# Reading a minibinder interface, mutation by mutation

The target, a Pseudomonas (S)-ureidoglycine aminohydrolase cupin domain-containing protein: MSLGIDSVIDFAASPAQPLVETIDHGDLLSPPYQARTWVHYQDPSGAFVAGVWEAGSCVEKFVAEHEEFCQILQGTVRLTDEQGEAKEFGPGSQFTIAAGFRGLWENLGTVRKAYVTWAAP

The starting design, a 94-residue minibinder: MSEEEIRFLLRLASRSIRGGNFSFPAALFALYRLLEAEEMSEEDRREAERLLRRFIEKYRHTMGASEEILRDPEAMAEHLRRFYREFAEKVLPQ

Predicted complex (target, then binder):
Amino acid sequence: MSLGIDSVIDFAASPAQPLVETIDHGDLLSPPYQARTWVHYQDPSGAFVAGVWEAGSCVEKFVAEHEEFCQILQGTVRLTDEQGEAKEFGPGSQFTIAAGFRGLWENLGTVRKAYVTWAAP
Amino acid sequence: MSEEEIRFLLRLASRSIRGGNFSFPAALFALYRLLEAEEMSEEDRREAERLLRRFIEKYRHTMGASEEILRDPEAMAEHLRRFYREFAEKVLPQ
Repeated sequence: MSLGIDSVIDFAASPAQPLVETIDHGDLLSPPYQARTWVHYQDPSGAFVAGVWEAGSCVEKFVAEHEEFCQILQGTVRLTDEQGEAKEFGPGSQFTIAAGFRGLWENLGTVRKAYVTWAAP
Repeated sequence: MSEEEIRFLLRLASRSIRGGNFSFPAALFALYRLLEAEEMSEEDRREAERLLRRFIEKYRHTMGASEEILRDPEAMAEHLRRFYREFAEKVLPQ
């Protein structure tokens, strides 16, 4: 039995509403910030998640526990490793973060991104 | 639910709670699935409860959870089930 066209999710037409959070935790190096997370798809195992994330300026310690794909739709993200080497990604950029990466995640202004995360078995 | 699936869900929850805000949906899902498990070793049950407490503590504000429920495993479980059902209805695609 195959899945039909309704299994093909158009994020723009999705009825999903965002989870709205104020982020204020011990790994945060900046003032608290608001984040909105849309989950447009999560597979039956729970390991594969795709959607959109939007959040204000922030700097936080970041440990990638999952494989992640990001496409930046608005704003700029800076990722800095433990040696202080950094990459910046502005609107239209695409990148992956391998599980195991450690460093800093920075939103330079308000950032909006499409994301996919996958938790390997 | 098999022992292998339970262990996967425990790892998924643990890693997702550590992964910060970017992994909230995976952690929520994993904990909900663990609450649905009918049989679980005592060791795995204790781990699931520990992870549930850590998750609710970390996201208390987001989940609208009072400090009182953190002392009552059954209240924590019921709060997460209620939150997940509302989350799935409003946030997840159908």

The site on the target spans strands bearing Leu19, Val39, Val49 and Trp53, and loops bearing Ser45, Gly46, Glu65 and His66. All structures here are predicted, and every outcome is computed from their interfaces rather than measured. Each mutation is made in the binder and judged against the best design so far.

## F29L

Problem: Is the F29L variant predicted to be a stronger or weaker binder?

Solution: Neither; it is about on par and is not kept. Leucine preserves Phe29's packing on target Gln42 and Gly46 but loses Ser45. A new hydrogen bond from binder Arg33 to the backbone of target Pro44 may compensate.

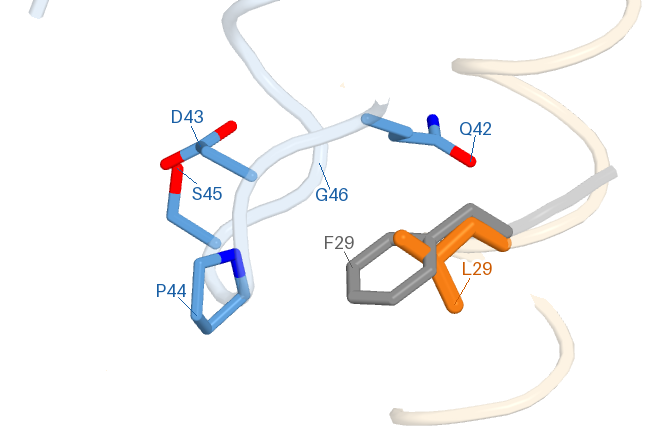
F29L beside target Gln42 to Gly46, with the old side chain gray, the new one orange and target residues blue. Each close-up shows one of several predicted models, with close polar atoms joined by dashes; the discussion ignores those that don't recur across predictions.

## R33Y

Problem: Claim: R33Y improves predicted binding. Agree or disagree?

Solution: Disagree; it fares far worse, with no reliable placement on the target. Binder Arg33 only grazes target Pro44, so its contacts leave the loss unexplained.

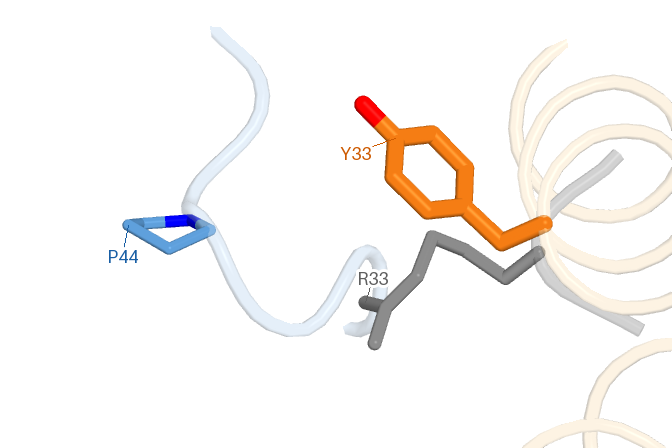
R33Y near target Pro44.

## L9Y/F87Y

Problem: In the model, does L9Y/F87Y tighten or loosen the complex?

Solution: It tightens it, and both mutations carry forward. Leu9 has no stable partner, whereas Tyr9 packs on target Ser45 and hydrogen-bonds to its backbone. Tyr87 gives up Phe87's packing on target Leu19 and just brushes Val39. The new bond is a tempting explanation, but neither mutation is tested alone.

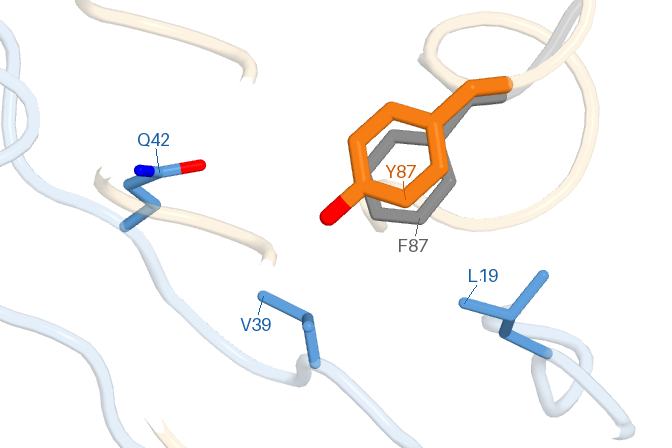
F87Y with target Leu19, Val39 and Gln42.

## R15Q

Problem: In which direction does R15Q push predicted binding?

Solution: Downward. Arg15, in the binder's first helix, hydrogen-bonds to the backbones of target Glu65 and Ala120. Glutamine merely rests against Glu65, probably lacking the reach and the donors to bridge both loops.

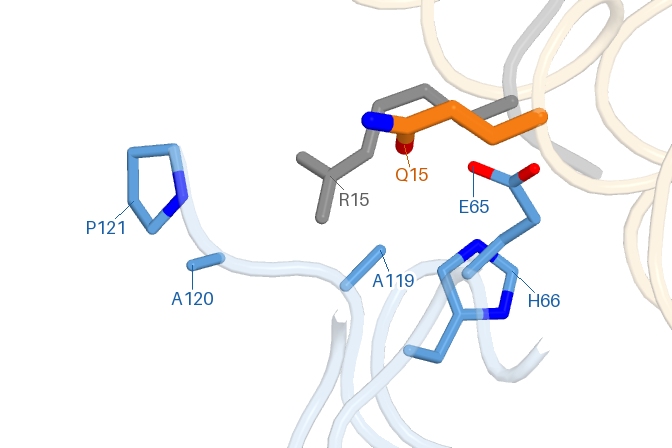
R15Q with target Glu65, His66 and Ala120.

## S23P

Problem: Sort S23P by its prediction: stronger binder, weaker binder, or no change.

Solution: No change, so serine stays. Ser23, at the start of the binder's second helix, makes only glancing contact with target His66, and proline has no consistent partner. There is apparently little to lose.

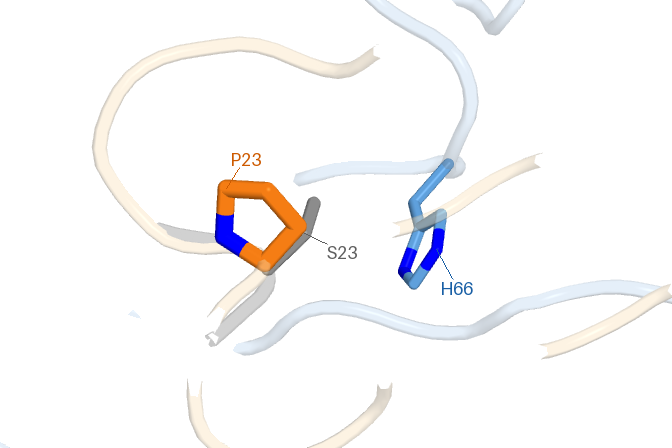
S23P near target His66.

## R15Y/P25H

Problem: Is R15Y/P25H likely to gain or lose affinity?

Solution: It is predicted to lose affinity. Tyr15 packs on target Glu65 without arginine's two backbone bonds. His25 retains proline's packing on target Val39 and Val49 and still hydrogen-bonds to Gln42. Position 15 is the likelier cause, though the pair cannot settle that.

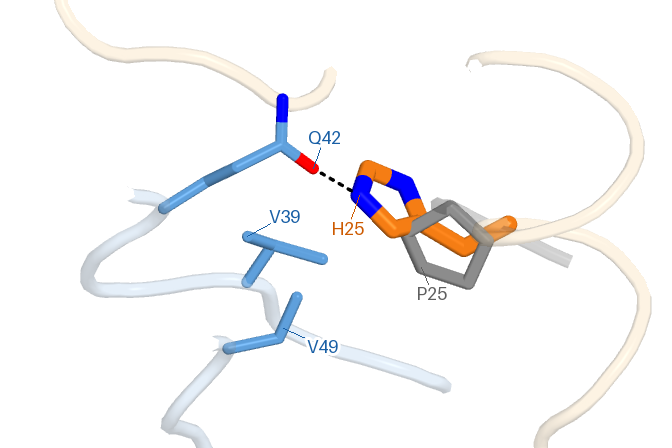
P25H with target Val39, Gln42 and Val49.

## T62V

Problem: Does the model make T62V a stronger or weaker binder?

Solution: Far weaker, with no convincing pose. Thr62, in the binder's third helix, packs on target Leu19 and Glu21 and hydrogen-bonds to Glu21. Valine has nearly the same shape but no hydroxyl, which suggests that this bond matters greatly.

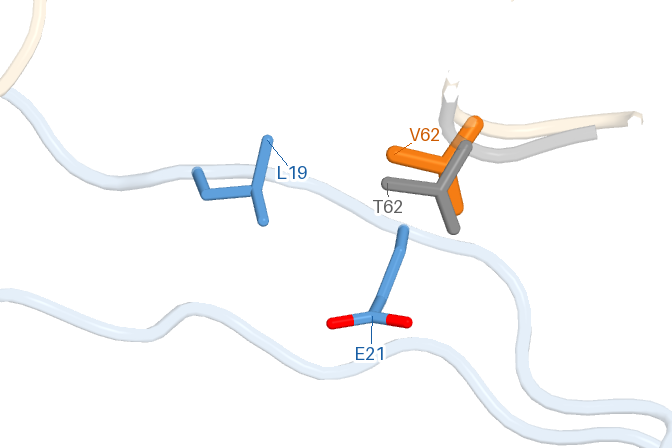
T62V with target Leu19 and Glu21.

## N21H

Problem: Claim: N21H makes a better binder in the model. Agree or disagree?

Solution: Agree, and it becomes the best design so far. Asn21, in a binder loop, hydrogen-bonds to target Tyr33. Histidine instead packs on target Trp53 and bonds to Glu60. Its ring, both aromatic and polar, seems suited to this mixed surface.

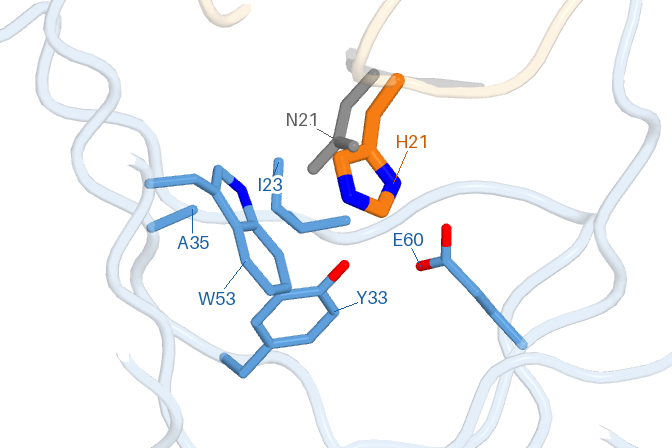
N21H with target Tyr33, Trp53 and Glu60.

## R15M

Problem: Does R15M tighten or loosen the modelled complex?

Solution: It loosens it. Methionine lies against target Glu65, losing arginine's backbone bonds and its packing on Ala119. A long side chain without hydrogen-bond donors appears insufficient.

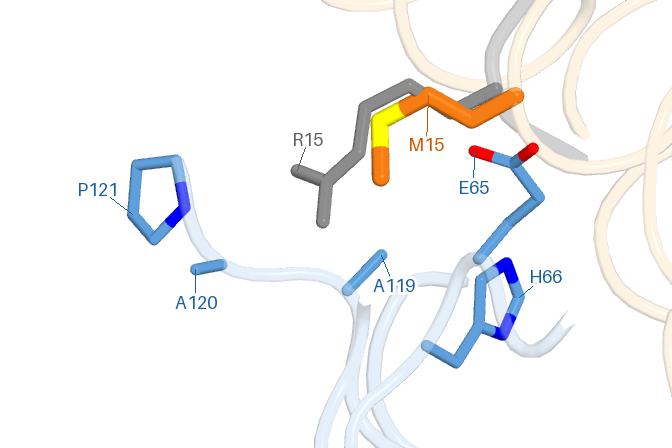
R15M with target Glu65, Ala119 and Ala120.

## F29M

Problem: Which way does F29M move predicted binding?

Solution: Downward. Phe29 now covers target Gln42, Pro44, Ser45 and Gly46, while methionine reaches only Gln42 and Gly46. Leucine made those same two contacts at no cost in an earlier background, so lost coverage is at most a partial explanation.

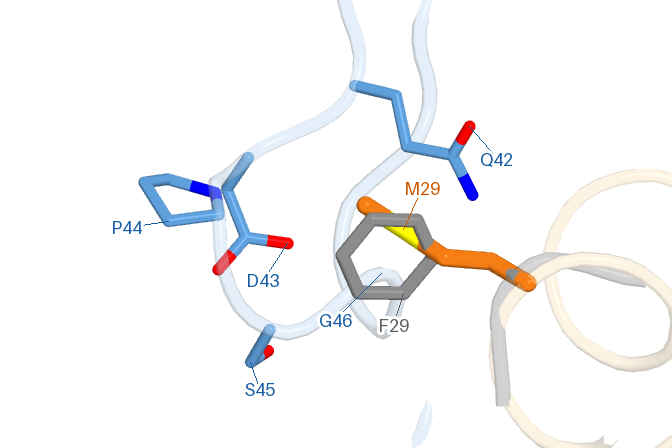
F29M beside target Gln42 to Gly46.

## Y9W

Problem: Where does the prediction put Y9W: stronger, weaker, or unchanged?

Solution: Much weaker; the model cannot place the binder with confidence. Tyr9 hydrogen-bonds to the backbone of target Ser45. Tryptophan is bulkier and holds its donor in a different place, so it probably cannot reproduce that fit.

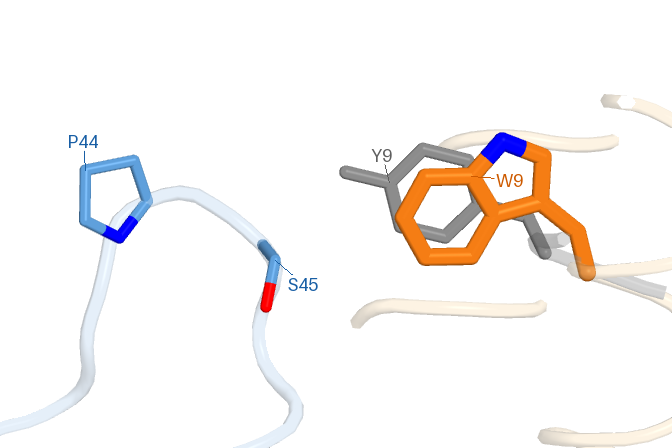
Y9W near target Pro44 and Ser45.

## R18Y

Problem: Assess whether R18Y is likely to gain or lose affinity.

Solution: A loss is expected. Binder Arg18 packs on target Glu65 and forms a salt bridge with it. Neutral tyrosine only skims target Val63 and Glu65, so the missing charge pair is the probable cause.

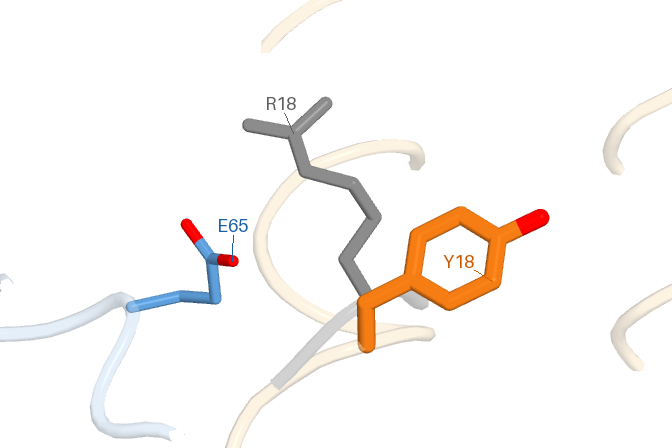
R18Y with target Glu65.

## R15Y

Problem: Is R15Y alone predicted to bind more strongly or more weakly?

Solution: Far more weakly. Tyrosine trades arginine's bonds for faint contact with target Glu65, His66 and Ala120, and binder Gly20 loses its backbone bond to target Val63. This supports suspecting Tyr15 in R15Y/P25H, although the background has changed.

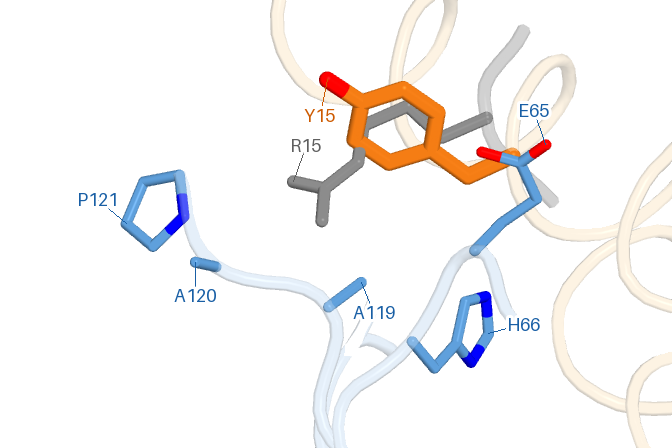
R15Y with target Glu65, His66 and Ala120.

## V91Y

Problem: Claim: V91Y strengthens predicted binding. Agree or disagree?

Solution: Agree, and it is kept. Val91, in the binder's last helix, packs on target Leu19 and Val39. Tyrosine leaves Val39 and lies along Gln17, Pro18 and Leu19. The broad ring plausibly suits this stretch well enough to offset losing binder Gly20's bond to target Val63.

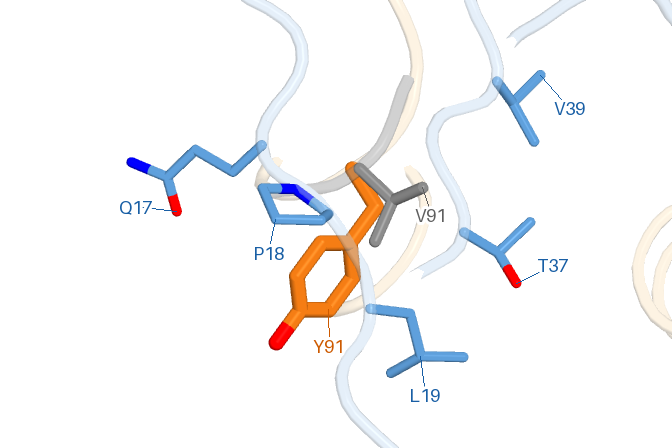
V91Y with target Gln17, Pro18, Leu19 and Val39.

## F22N

Problem: In the model, does F22N tighten or loosen the complex?

Solution: It tightens it, giving a new best design so far. Phe22 packs on target Trp53, Phe62 and Trp105. Asparagine keeps Trp53, adds Tyr115 and hydrogen-bonds to Lys113. Meanwhile binder His21 gains target Phe62, and the bond to target Val63 returns. A smaller, polar residue may let the whole loop settle better.

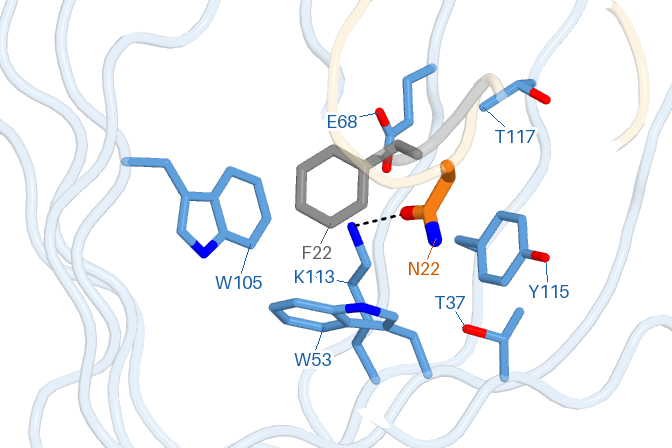
F22N with target Trp53, Trp105, Lys113 and Tyr115.

## Y87K

Problem: In which direction does Y87K push predicted binding?

Solution: Downward. Tyr87 lightly touches target Leu19 and Val39, while lysine finds no lasting partner. Binder Asn22 also switches its bond from target Lys113 to Glu68. The ring may support nearby packing, but such faint contacts explain little.

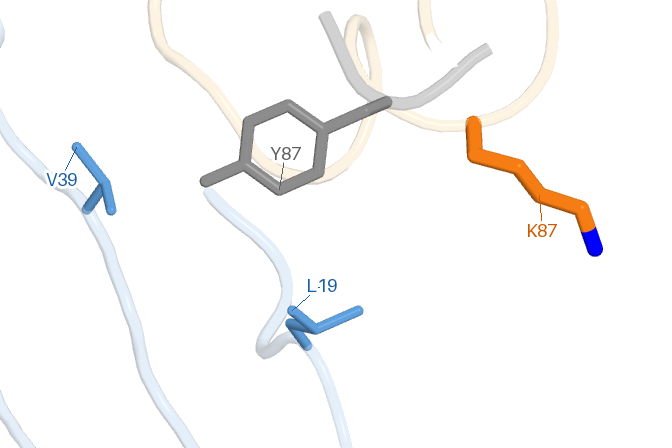
Y87K with target Leu19 and Val39.

## P25W

Problem: Sort P25W by its prediction: stronger binder, weaker binder, or no change.

Solution: Weaker, by a wide margin. Pro25 packs on target Val39 and Val49, and its backbone hydrogen-bonds to Gln42. Tryptophan lies on Leu19, Thr37 and Val39 instead, losing Val49 and that bond. It is probably too large for proline's seat, which histidine could still occupy.

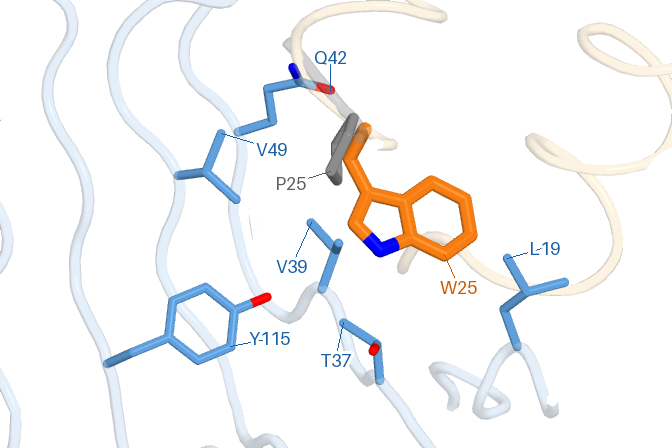
P25W with target Leu19, Thr37, Val39, Gln42 and Val49.

## N22G

Problem: Is N22G likely to gain or lose affinity?

Solution: It is predicted to lose affinity. Glycine gives up Asn22's packing on target Trp53 and Tyr115 and its bond to Lys113, scarcely reaching Thr117. Asparagine's advantage therefore seems to involve more than making room.

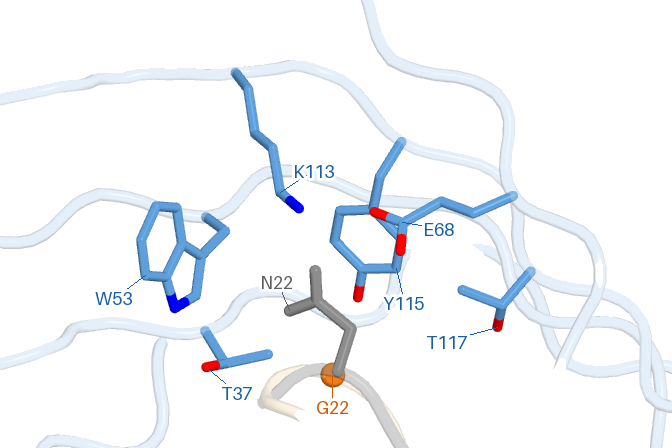
N22G with target Trp53, Lys113, Tyr115 and Thr117.

## S23D

Problem: Is S23D computed to be a stronger or weaker binder?

Solution: Neither, and it is not kept. Aspartate packs on target His66, which serine only brushes, while binder Arg15 loses its packing on target Ala119. As with proline, the position appears tolerant.

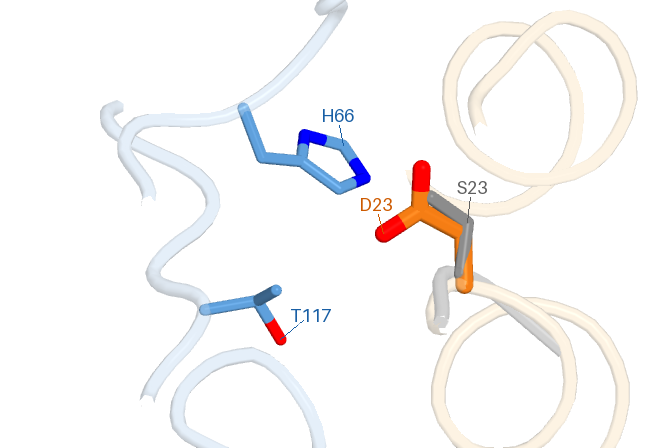
S23D with target His66 and Thr117.

## The final design

The best design overall carries L9Y/N21H/F22N/F87Y/V91Y. It is predicted to bind far better than the start, with a confidently modelled interface.

Its sequence: MSEEEIRFYLRLASRSIRGGHNSFPAALFALYRLLEAEEMSEEDRREAERLLRRFIEKYRHTMGASEEILRDPEAMAEHLRRFYREYAEKYLPQ

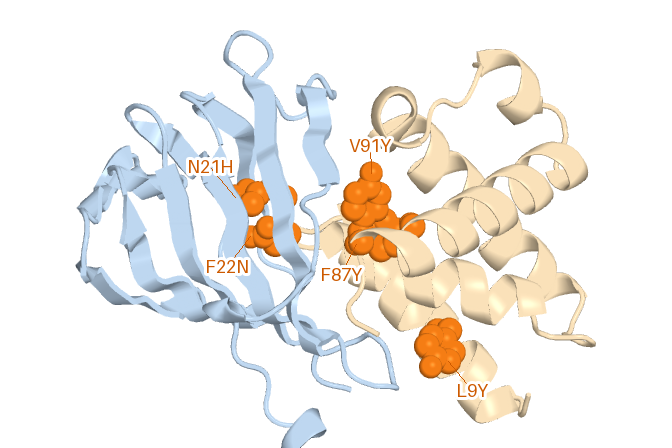
The final complex, with the target pale blue, the binder pale orange and the side chains that differ from the start as orange spheres.

## What this target wants

The predictions favor well-placed polar groups on the binder: Arg15 bridging the backbones of target Glu65 and Ala120, Arg18 pairing with Glu65, Tyr9 reaching the Ser45 backbone, and Thr62 offering a hydroxyl to Glu21. Around target Trp53, they favor binder His21 and Asn22, which combine packing with hydrogen bonds to target Glu60 and Lys113.

For packing, they favor compact Pro25 against target Val39 and Val49, Phe29 by the Ser45 loop, and Tyr91 along Gln17 to Leu19. Binder position 23 tolerates change, and leucine serves at 29 in the starting background.

The models argue against replacing the binder's arginines at 15 and 18, removing the hydroxyl at 62, or placing tryptophan at 9 or 25. They also disfavor glycine at 22, methionine at 29, tyrosine at 33 and lysine at 87; the last two warn that even a residue with little target contact can be costly to change.